# Contacts of a nanobody on a DUF503 domain-containing protein

## The starting interface

The target was a bacterial DUF503 domain-containing protein, and the binder was a nanobody of 115 residues. Every structure and every effect on binding described here was computed; none was measured at the bench.

The target sequence was: MKLGTLRIVLQIPQSRSLKTKRQVVKSLKDKLKNRFNISVAEVDDNDLWQRATLGVAIVANEQVFIDQVLESVENYIASNPEVIIVDCEKAFY

The starting nanobody sequence was: QVQLQESGGGLVQAGGSLRLSCAVSGITFSDAWMYWYRQAPGKQRELVAIIFSDGVTIYADSAKGRFTISRDNTKNTVYLQMDNLKPEDTAVYYCNAAYSKRAYWGQGTQVTVSS

Structure prediction before any mutation:
Amino acid sequence: MKLGTLRIVLQIPQSRSLKTKRQVVKSLKDKLKNRFNISVAEVDDNDLWQRATLGVAIVANEQVFIDQVLESVENYIASNPEVIIVDCEKAFY
Amino acid sequence: QVQLQESGGGLVQAGGSLRLSCAVSGITFSDAWMYWYRQAPGKQRELVAIIFSDGVTIYADSAKGRFTISRDNTKNTVYLQMDNLKPEDTAVYYCNAAYSKRAYWGQGTQVTVSS
């Protein structure tokens, strides 16, 4: 059993309120869970209007597969025009 | 036995085009997620493009607007159309499948873009 995590810091440059930020983050989390078999949550910057930090986790038997899924998640988020990835940290356990 | 076989690489002038193909056997291809990666000499392997089983595509920034990934489930084949090629696109290009929670790799095909 292997565990992989991804910590992604996002900017949301068109957001003008906490409400708008939360709508963008919720939409992104829903899209991620629909596409990928992962756990995802906002884990920092919850009160900021133009910034969110997401945590992603996946369990599988092979680290190579986990790494590929997390890379796919990162690129999927990068394709979303509403967000900009500022930082991304991957870890394996 | 799973096999991925790339073809279509070669030498091309800058500004030119190539179409890579990857024939896949030994899996239910229509359920697989298909990837193109590349590795230039002395660099780490990098993602180029993804096509999911439902046909949704994702591109790395270096590929956007110039490369197109596609699949033909009747031929168990994934393609990478590469247009407006640049010398920095020179690399070994690898086909990859994510299927049944495993990753499978092809042997790669060389693409060389001369200036």

Residues are numbered sequentially along each chain shown, not by an antibody numbering scheme.

The starting nanobody sat mainly against helical residues of the target, with the target's Arg35 and Phe36 at one side of the contact. From the binder's CDR1, Trp33 lay against Phe36, while Tyr35 rested on Gln68 and hydrogen-bonded to Ser72. Two framework residues contributed: Tyr37 hydrogen-bonded to Glu71, and Leu47 touched Asn75. In CDR2, Ile50 met Ser72, Phe52 covered Arg35 and Phe36, Val56 leaned on Arg35, and Ile58 contacted Asn75 and Tyr76. Asp54 formed a salt bridge with Arg35. In CDR3, Asn96 hydrogen-bonded to Gln68, Lys101 lay along Phe65, and Arg102 paired with Glu62. This sequence was the first parent; each later design was compared with the best one before it.

## CDR2 and CDR3 against the helical face

The first design carried the mutation isoleucine 50 to valine. In the parent sequence, this CDR2 side chain rested on the target's Ser72. For the valine 50 variant of the binder, predicted affinity decreased relative to the parent, which was therefore kept. The model gave no reliable placement for Val50. Valine is one carbon shorter than isoleucine, so a small loss of nonpolar contact was the likely cause.

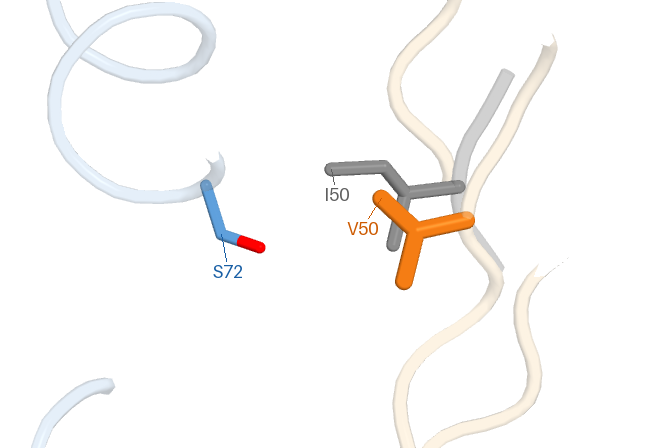
Close-up of isoleucine 50 to valine beside the target's Ser72, with the old side chain in gray, the new one in orange and the target residue in blue. Each close-up shows one of several predicted models, with close polar atoms joined by dashes; the text goes by what most predictions agree on, which may be fewer bonds.

The next mutation was alanine 98 to glutamate, in CDR3. The small alanine had only grazed Phe65 and Gln68 of the target. In our computational screen, this mutation was predicted to weaken binding by a large margin, and Ala98 stayed in the parent sequence. The position of Glu98 could not be modelled with confidence. A plausible reason is that a negative charge was poorly suited to a place beside the nonpolar ring of Phe65.

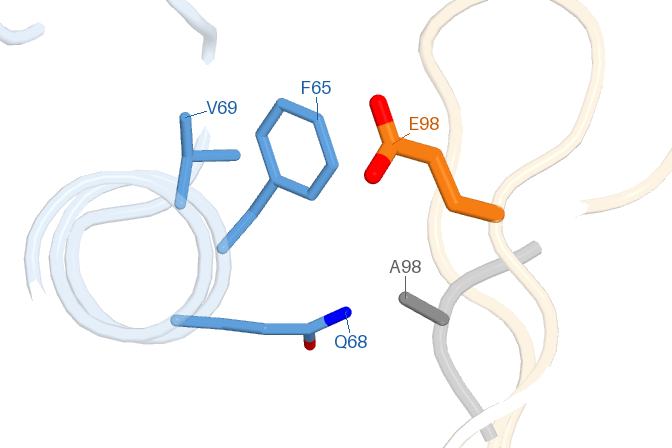
Close-up of alanine 98 to glutamate, with the target's Phe65, Gln68 and Val69 drawn.

Attention then moved to phenylalanine 52 to glutamate. Phe52, in CDR2, had covered both Arg35 and Phe36 of the target. Under this mutation, the predicted affinity of the binder moved sharply downward, and the parent sequence was unchanged. No dependable contacts could be assigned to Glu52. Glutamate might have been expected to attract the positively charged Arg35, so the result suggests that the lost aromatic surface mattered more than any charge gained.

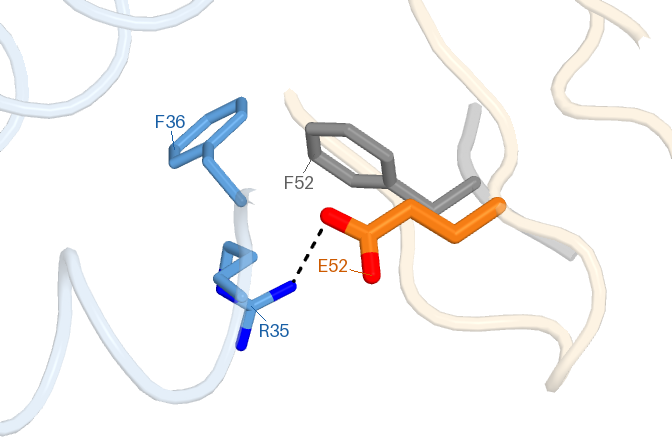
Close-up of phenylalanine 52 to glutamate, with the target's Arg35 and Phe36 drawn.

Position 98 was then revisited with alanine 98 to leucine, again replacing a side chain that made only glancing contact with Phe65 and Gln68. Affinity of the binder for the target following this mutation, with the parent sequence as reference, was predicted to increase. Leu98 was carried forward. It lay firmly against both Phe65 and Gln68, and the binder's Tyr37 now also made close contact with Glu71. The likely gain was nonpolar surface against Phe65, without the charge that glutamate had brought.

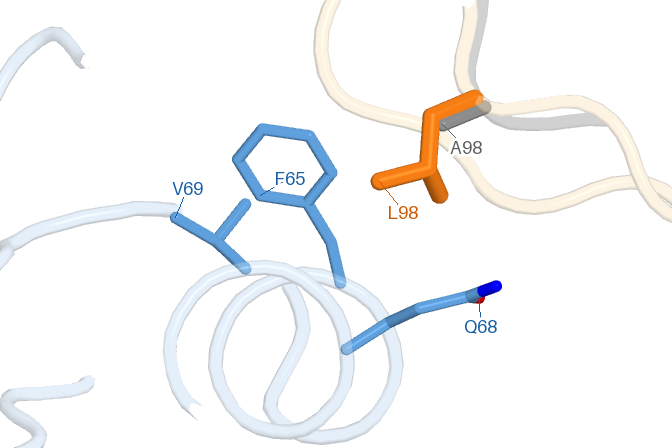
Close-up of alanine 98 to leucine, with the target's Phe65, Gln68 and Val69 drawn.

With Leu98 in place, the design phenylalanine 52 to tyrosine was modelled. The parent's Phe52 still covered Arg35 and Phe36. The change's predicted effect on the binder's hold on the target was a much looser one, and Phe52 was retained. Tyr52 had no trustworthy placement in the model. Tyrosine keeps the aromatic ring and adds only a hydroxyl, so the inference is that this added polar group was poorly accommodated.

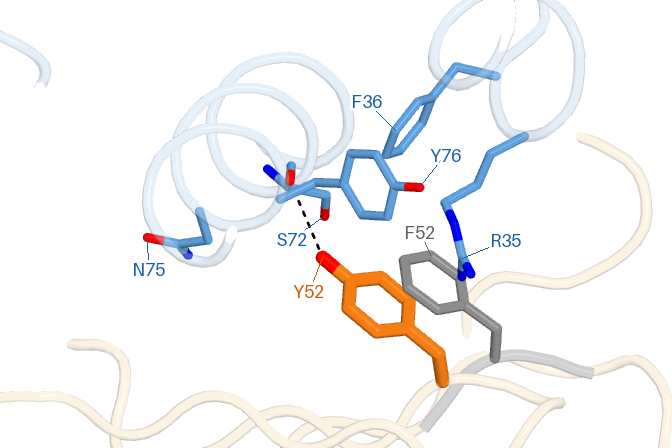
Close-up of phenylalanine 52 to tyrosine, with the target's Arg35, Phe36, Ser72, Asn75 and Tyr76 drawn.

## The centre of the contact: Ser72, Asn75 and Tyr76

Isoleucine 50 to methionine offered a second test of the residue resting on Ser72. Consider this mutation as a change of shape within the nonpolar class: it was predicted to hurt binding to the target, and the parent kept Ile50. Met50 still touched Ser72, and Phe52 gained a contact with Tyr76, but Tyr35 no longer rested on Gln68. Methionine is longer and more flexible than isoleucine, which may have disturbed the fit, although the mixed contact changes do not settle the matter.

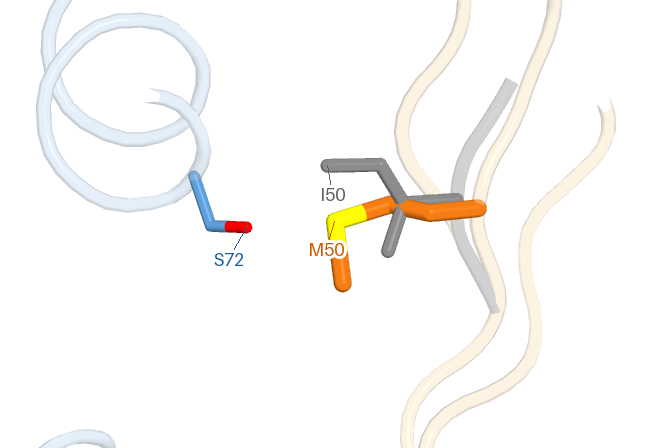
Close-up of isoleucine 50 to methionine, with the target's Ser72 drawn.

The mutation isoleucine 58 to leucine followed. Ile58, at the far end of CDR2, had contacted Asn75 and Tyr76. For the leucine 58 variant of the binder, predicted affinity decreased relative to the parent sequence, so Ile58 remained. Leu58 reached the same two target residues, yet Tyr35 lost its contact with Gln68 and Leu47 lost its contact with Asn75. Leucine has the same number of carbons as isoleucine but branches farther from the backbone, and this difference in shape may have displaced its neighbours.

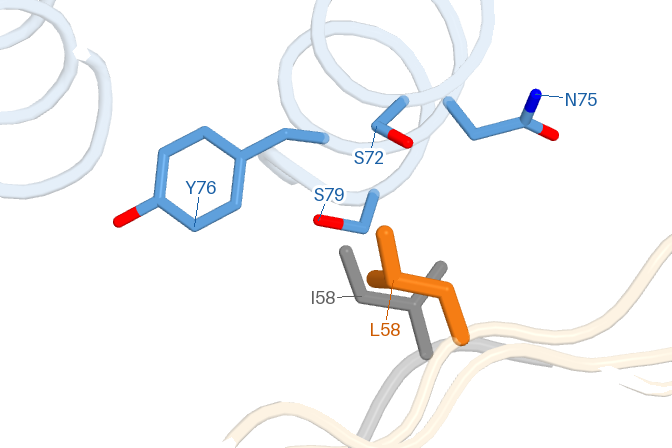
Close-up of isoleucine 58 to leucine, with the target's Ser72, Asn75, Tyr76 and Ser79 drawn.

Next came tyrosine 35 to phenylalanine, in CDR1. Tyr35 had lain against Gln68 while hydrogen-bonding to Ser72. In our computational screen, the mutation was predicted to weaken binding greatly, and Tyr35 was kept. Phe35 could not be placed with confidence. Because the two side chains differ only by the hydroxyl, loss of the hydrogen bond to Ser72 was the most likely explanation.

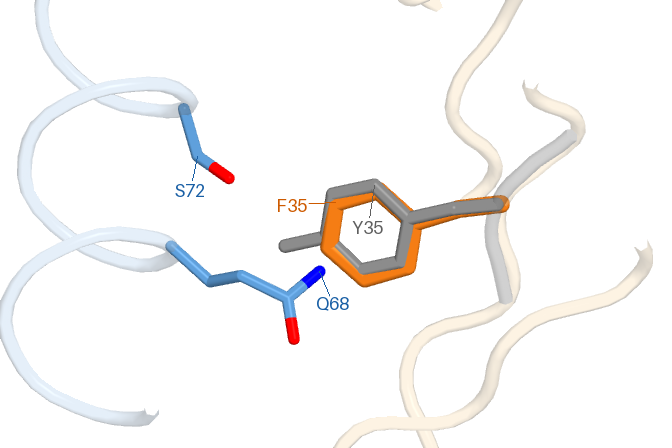
Close-up of tyrosine 35 to phenylalanine, with the target's Gln68 and Ser72 drawn.

## Arg35, Phe36 and the tip of CDR3

Valine 56 to arginine altered the CDR2 residue that leaned on the target's Arg35. Under this mutation, the affinity of the binder was predicted to move far downward, and Val56 stayed. The model offered no settled pose for Arg56. Putting a second positive charge close to Arg35 probably caused repulsion where the neutral valine had caused none.

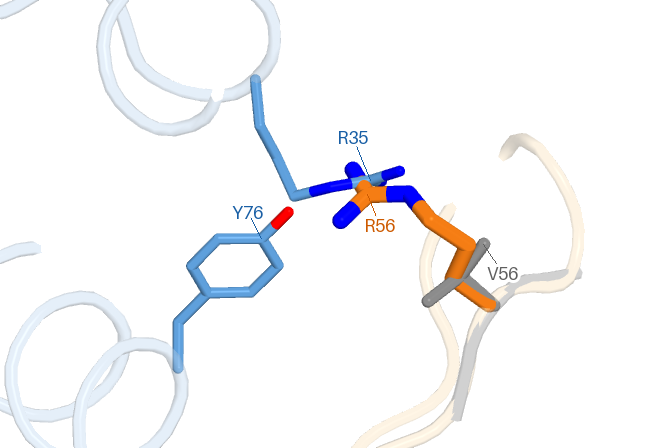
Close-up of valine 56 to arginine, with the variant laid onto the earlier design's pose and the target's Arg35 and Tyr76 drawn.

Phenylalanine 52 was next replaced by leucine, again at the position that covered Arg35 and Phe36. Affinity of the binder for the target following this mutation, with the parent sequence as reference, was predicted to decrease, and Phe52 was kept. Leu52 held on to Arg35 but not to Phe36. Elsewhere, Leu47 gained contact with Glu71 and Tyr35 lost Gln68. A nonpolar side chain alone was apparently not enough; the flat aromatic ring seems to have been needed to cover both target residues.

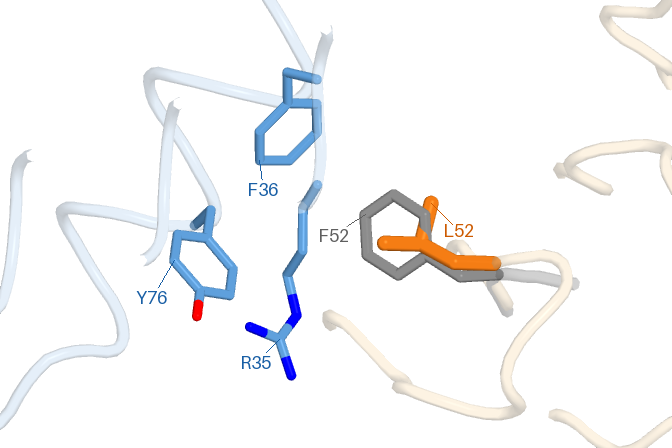
Close-up of phenylalanine 52 to leucine, with the target's Arg35, Phe36 and Tyr76 drawn.

Lysine 101 to glycine removed a whole CDR3 side chain, one that had lain along Phe65. The predicted effect on the binder's hold on the target was neither tighter nor looser, and the parent sequence was left as it was. Gly101 only brushed Glu62 and Phe65, and Tyr35 lost its contact with Gln68. The lysine side chain therefore appeared to contribute little net binding, despite its visible contact.

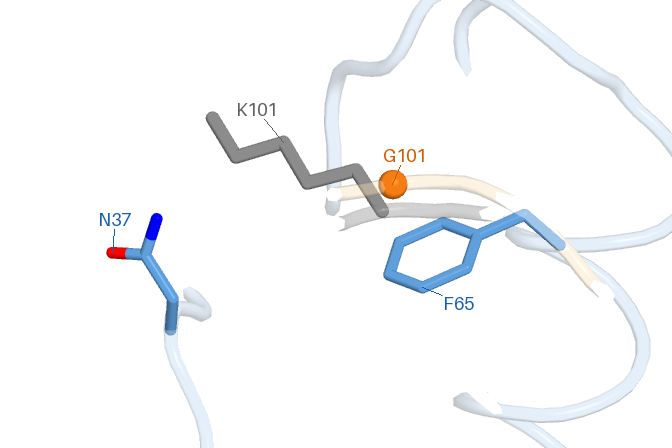
Close-up of lysine 101 to glycine, with the target's Asn37 and Phe65 drawn.

The mutation isoleucine 58 to valine returned to the residue facing Asn75 and Tyr76. This smaller change deserves attention: it was predicted to help binding to the target, and Val58 joined Leu98 in the parent sequence. Val58 touched the same two target residues, while the salt bridge between the binder's Arg102 and Glu62 disappeared. Valine keeps isoleucine's branching next to the backbone but is less bulky, so a closer fit is a reasonable inference; the listed contacts do not show it directly.

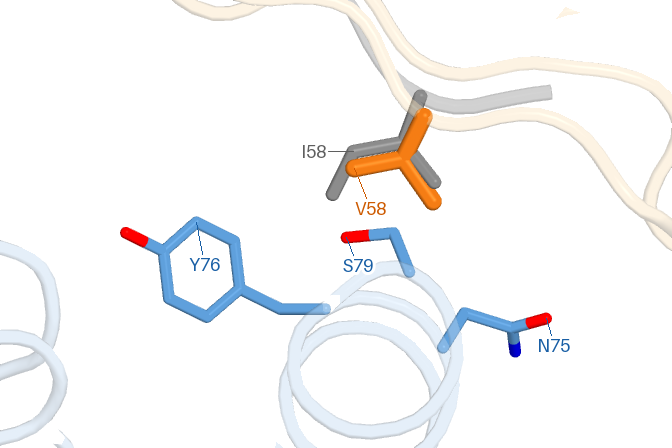
Close-up of isoleucine 58 to valine, with the target's Asn75, Tyr76 and Ser79 drawn.

Position 101 was examined again with lysine 101 to glutamine. As before, the parent's lysine lay along Phe65. For the glutamine 101 variant of the binder, predicted affinity matched that of the parent, and Lys101 was retained. Gln101 also rested on Phe65. Since glutamine is neutral, the positive charge of lysine seemed to be of little consequence here.

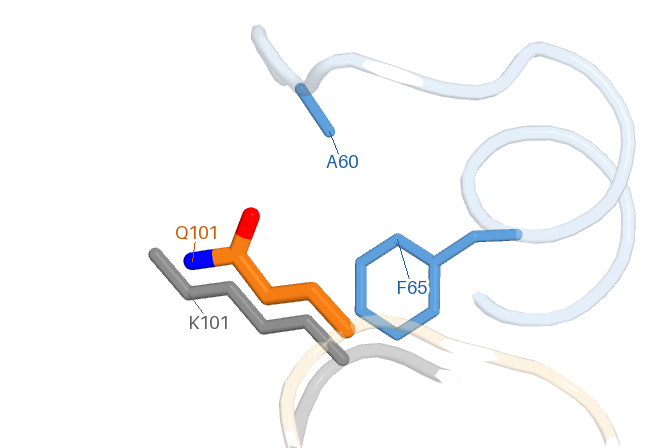
Close-up of lysine 101 to glutamine, with the target's Ala60 and Phe65 drawn.

The last residue altered in this part of CDR3 was alanine 103, which was changed to proline. Ala103 had come only marginally close to Gln68. In our computational screen, this mutation was predicted to strengthen binding by a large margin, and Pro103 was carried forward with Leu98 and Val58. The new side chain settled against the target's Val64. Proline's larger nonpolar surface probably suited this nonpolar neighbour better than alanine's single methyl group.

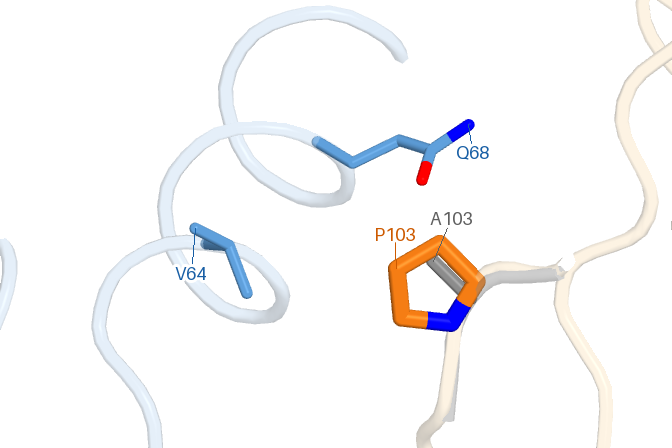
Close-up of alanine 103 to proline, with the target's Val64 and Gln68 drawn.

## CDR2 and residue 98 in the updated parent

Phenylalanine 52 to glutamate was then repeated in the new background, where Phe52 continued to cover Arg35 and Phe36. Under this mutation, the affinity of the binder was again predicted to move steeply downward, leaving the parent unchanged. Glu52 still had no reliable pose. The changes at positions 58, 98 and 103 had not made a charged side chain acceptable here, which fits the earlier inference that aromatic surface was needed.

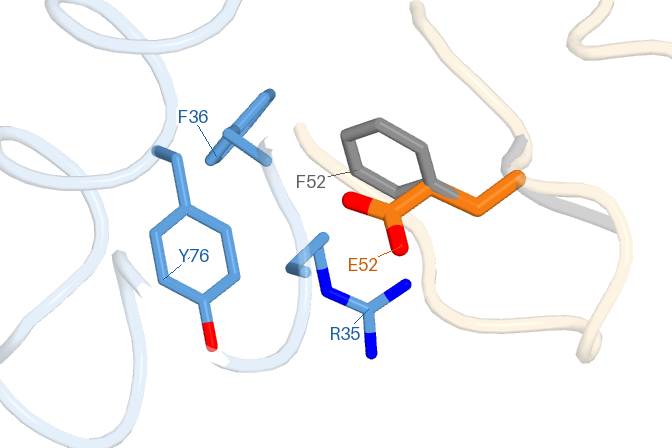
Close-up of phenylalanine 52 to glutamate, with the variant laid onto the earlier design's pose and the target's Arg35, Phe36 and Tyr76 drawn.

In the following design, phenylalanine 52 to glycine, the side chain that touched Arg35 and Phe36 was removed altogether. Affinity of the binder for the target following this mutation, with the parent sequence as reference, was predicted to decrease greatly. Phe52 stayed. No confident contacts were found for Gly52, as might be expected of a residue with no side chain to cover either target residue.

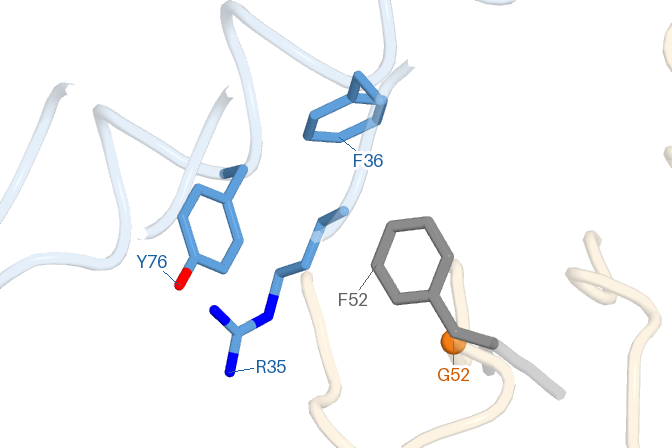
Close-up of phenylalanine 52 to glycine, with the target's Arg35, Phe36 and Tyr76 drawn.

Isoleucine 50 to valine was also repeated in this background. Ile50 had kept its place on Ser72. The predicted effect on the binder's hold on the target was a much looser one, and the parent sequence kept its isoleucine. Val50 made no lasting contact with the target. The shorter side chain probably failed to reach Ser72 properly, although the contacts do not explain why the predicted loss was larger than in the original background.

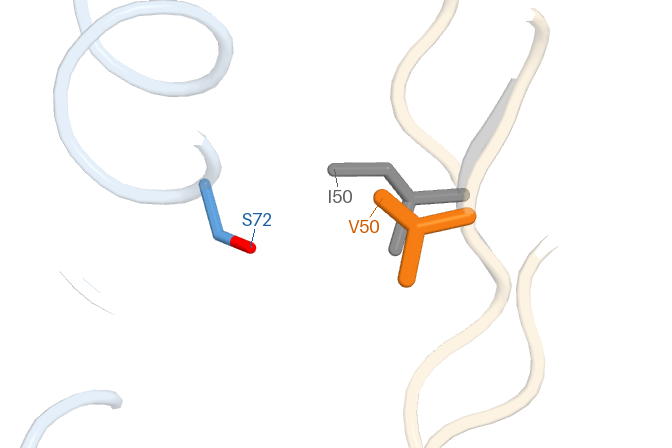
Close-up of isoleucine 50 to valine in the updated parent, with the target's Ser72 drawn.

Leucine 98 to phenylalanine enlarged the CDR3 residue that rested on Phe65 and Gln68. Aromatic bulk at this point is instructive: it was predicted to hurt binding to the target severely, and Leu98 was retained. Phe98 touched Phe65, Gln68 and also Val69, but the hydrogen bond from the binder's Tyr37 to Gln68 was lost. The larger ring was probably too bulky for the site, so its additional contact did not amount to a better fit.

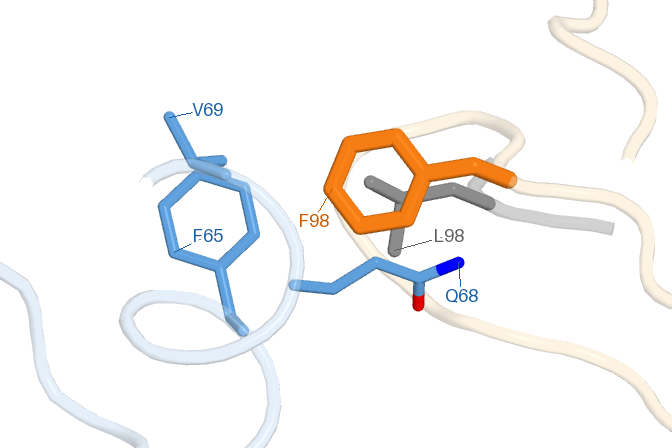
Close-up of leucine 98 to phenylalanine, with the target's Phe65, Gln68 and Val69 drawn.

Aspartate 54 to asparagine altered the CDR2 residue that formed a salt bridge with Arg35. For the asparagine 54 variant of the binder, predicted affinity decreased strongly relative to the parent sequence, which kept Asp54. Asn54 held no stable contact, and the whole binder shifted. The backbone of Asp31 now hydrogen-bonded to Arg35, and Trp33 touched Arg35 and Tyr76, while Tyr35 lost Gln68, Tyr37 lost its close packing with Glu71, and Leu47 lost Asn75. Asparagine is similar in size but uncharged, so loss of the salt bridge was the likely origin.

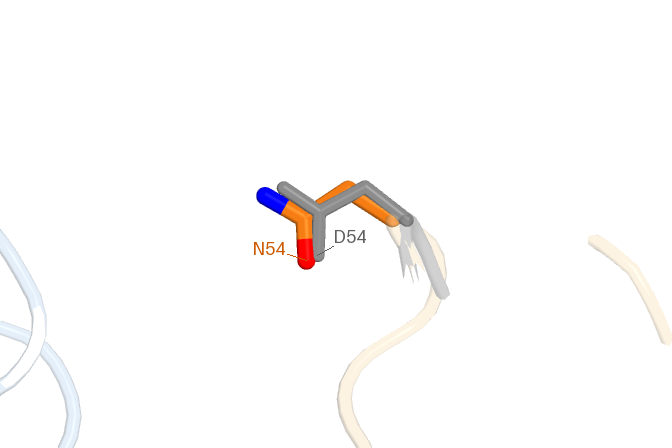
Close-up of aspartate 54 to asparagine, with the old binder laid onto the new pose and no target residue close enough to be drawn.

## The final interface and what the target favored

The best design combined alanine 98 to leucine, isoleucine 58 to valine and alanine 103 to proline, and its predicted binding was far stronger than that of the starting nanobody.

The final nanobody sequence was: QVQLQESGGGLVQAGGSLRLSCAVSGITFSDAWMYWYRQAPGKQRELVAIIFSDGVTVYADSAKGRFTISRDNTKNTVYLQMDNLKPEDTAVYYCNALYSKRPYWGQGTQVTVSS

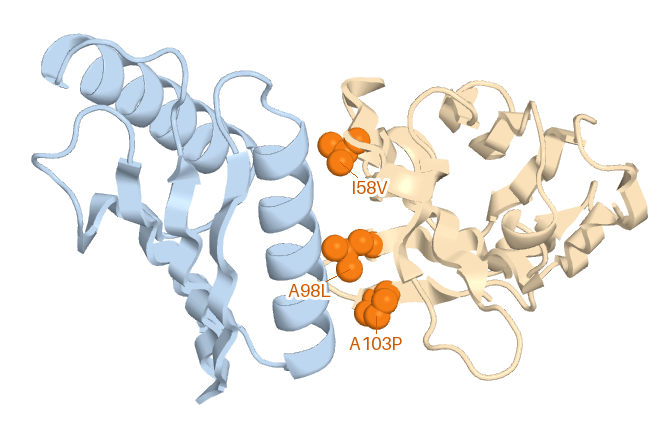
The whole final complex, with the target in pale blue, the binder in pale orange and the side chains that differ from the start shown as orange spheres.

Taken together, the predictions favored a binder that matched each part of this surface with a distinct kind of side chain. Against Arg35 and Phe36, they favored phenylalanine at position 52: glutamate, tyrosine, leucine and glycine were all predicted to be worse. Beside it, they favored a negative charge at position 54 to pair with Arg35, and disfavored a positive one at position 56.

At the centre, Tyr35 appeared to need its hydroxyl for Ser72, and isoleucine 50 was preferred to both valine and methionine. Near Asn75 and Tyr76, valine was favored at position 58, ahead of isoleucine, with leucine worse than isoleucine. Along Phe65 and Gln68, position 98 called for a nonpolar side chain of middling size: leucine surpassed alanine, whereas glutamate and phenylalanine were strongly disfavored. Proline at position 103 was favored beside Val64, though only alanine was compared with it. Position 101 was tolerant, since glycine and glutamine performed about as well as lysine.

Trp33, Tyr37, Leu47 and Asn96 also touched the target in the final model, but they were never varied, so their importance remains open. The broader lesson is that contact alone was a poor guide. The predictions favored side chains whose size, charge and polarity suited their immediate neighbours, and they advised against adding bulk or charge merely to touch more of the target.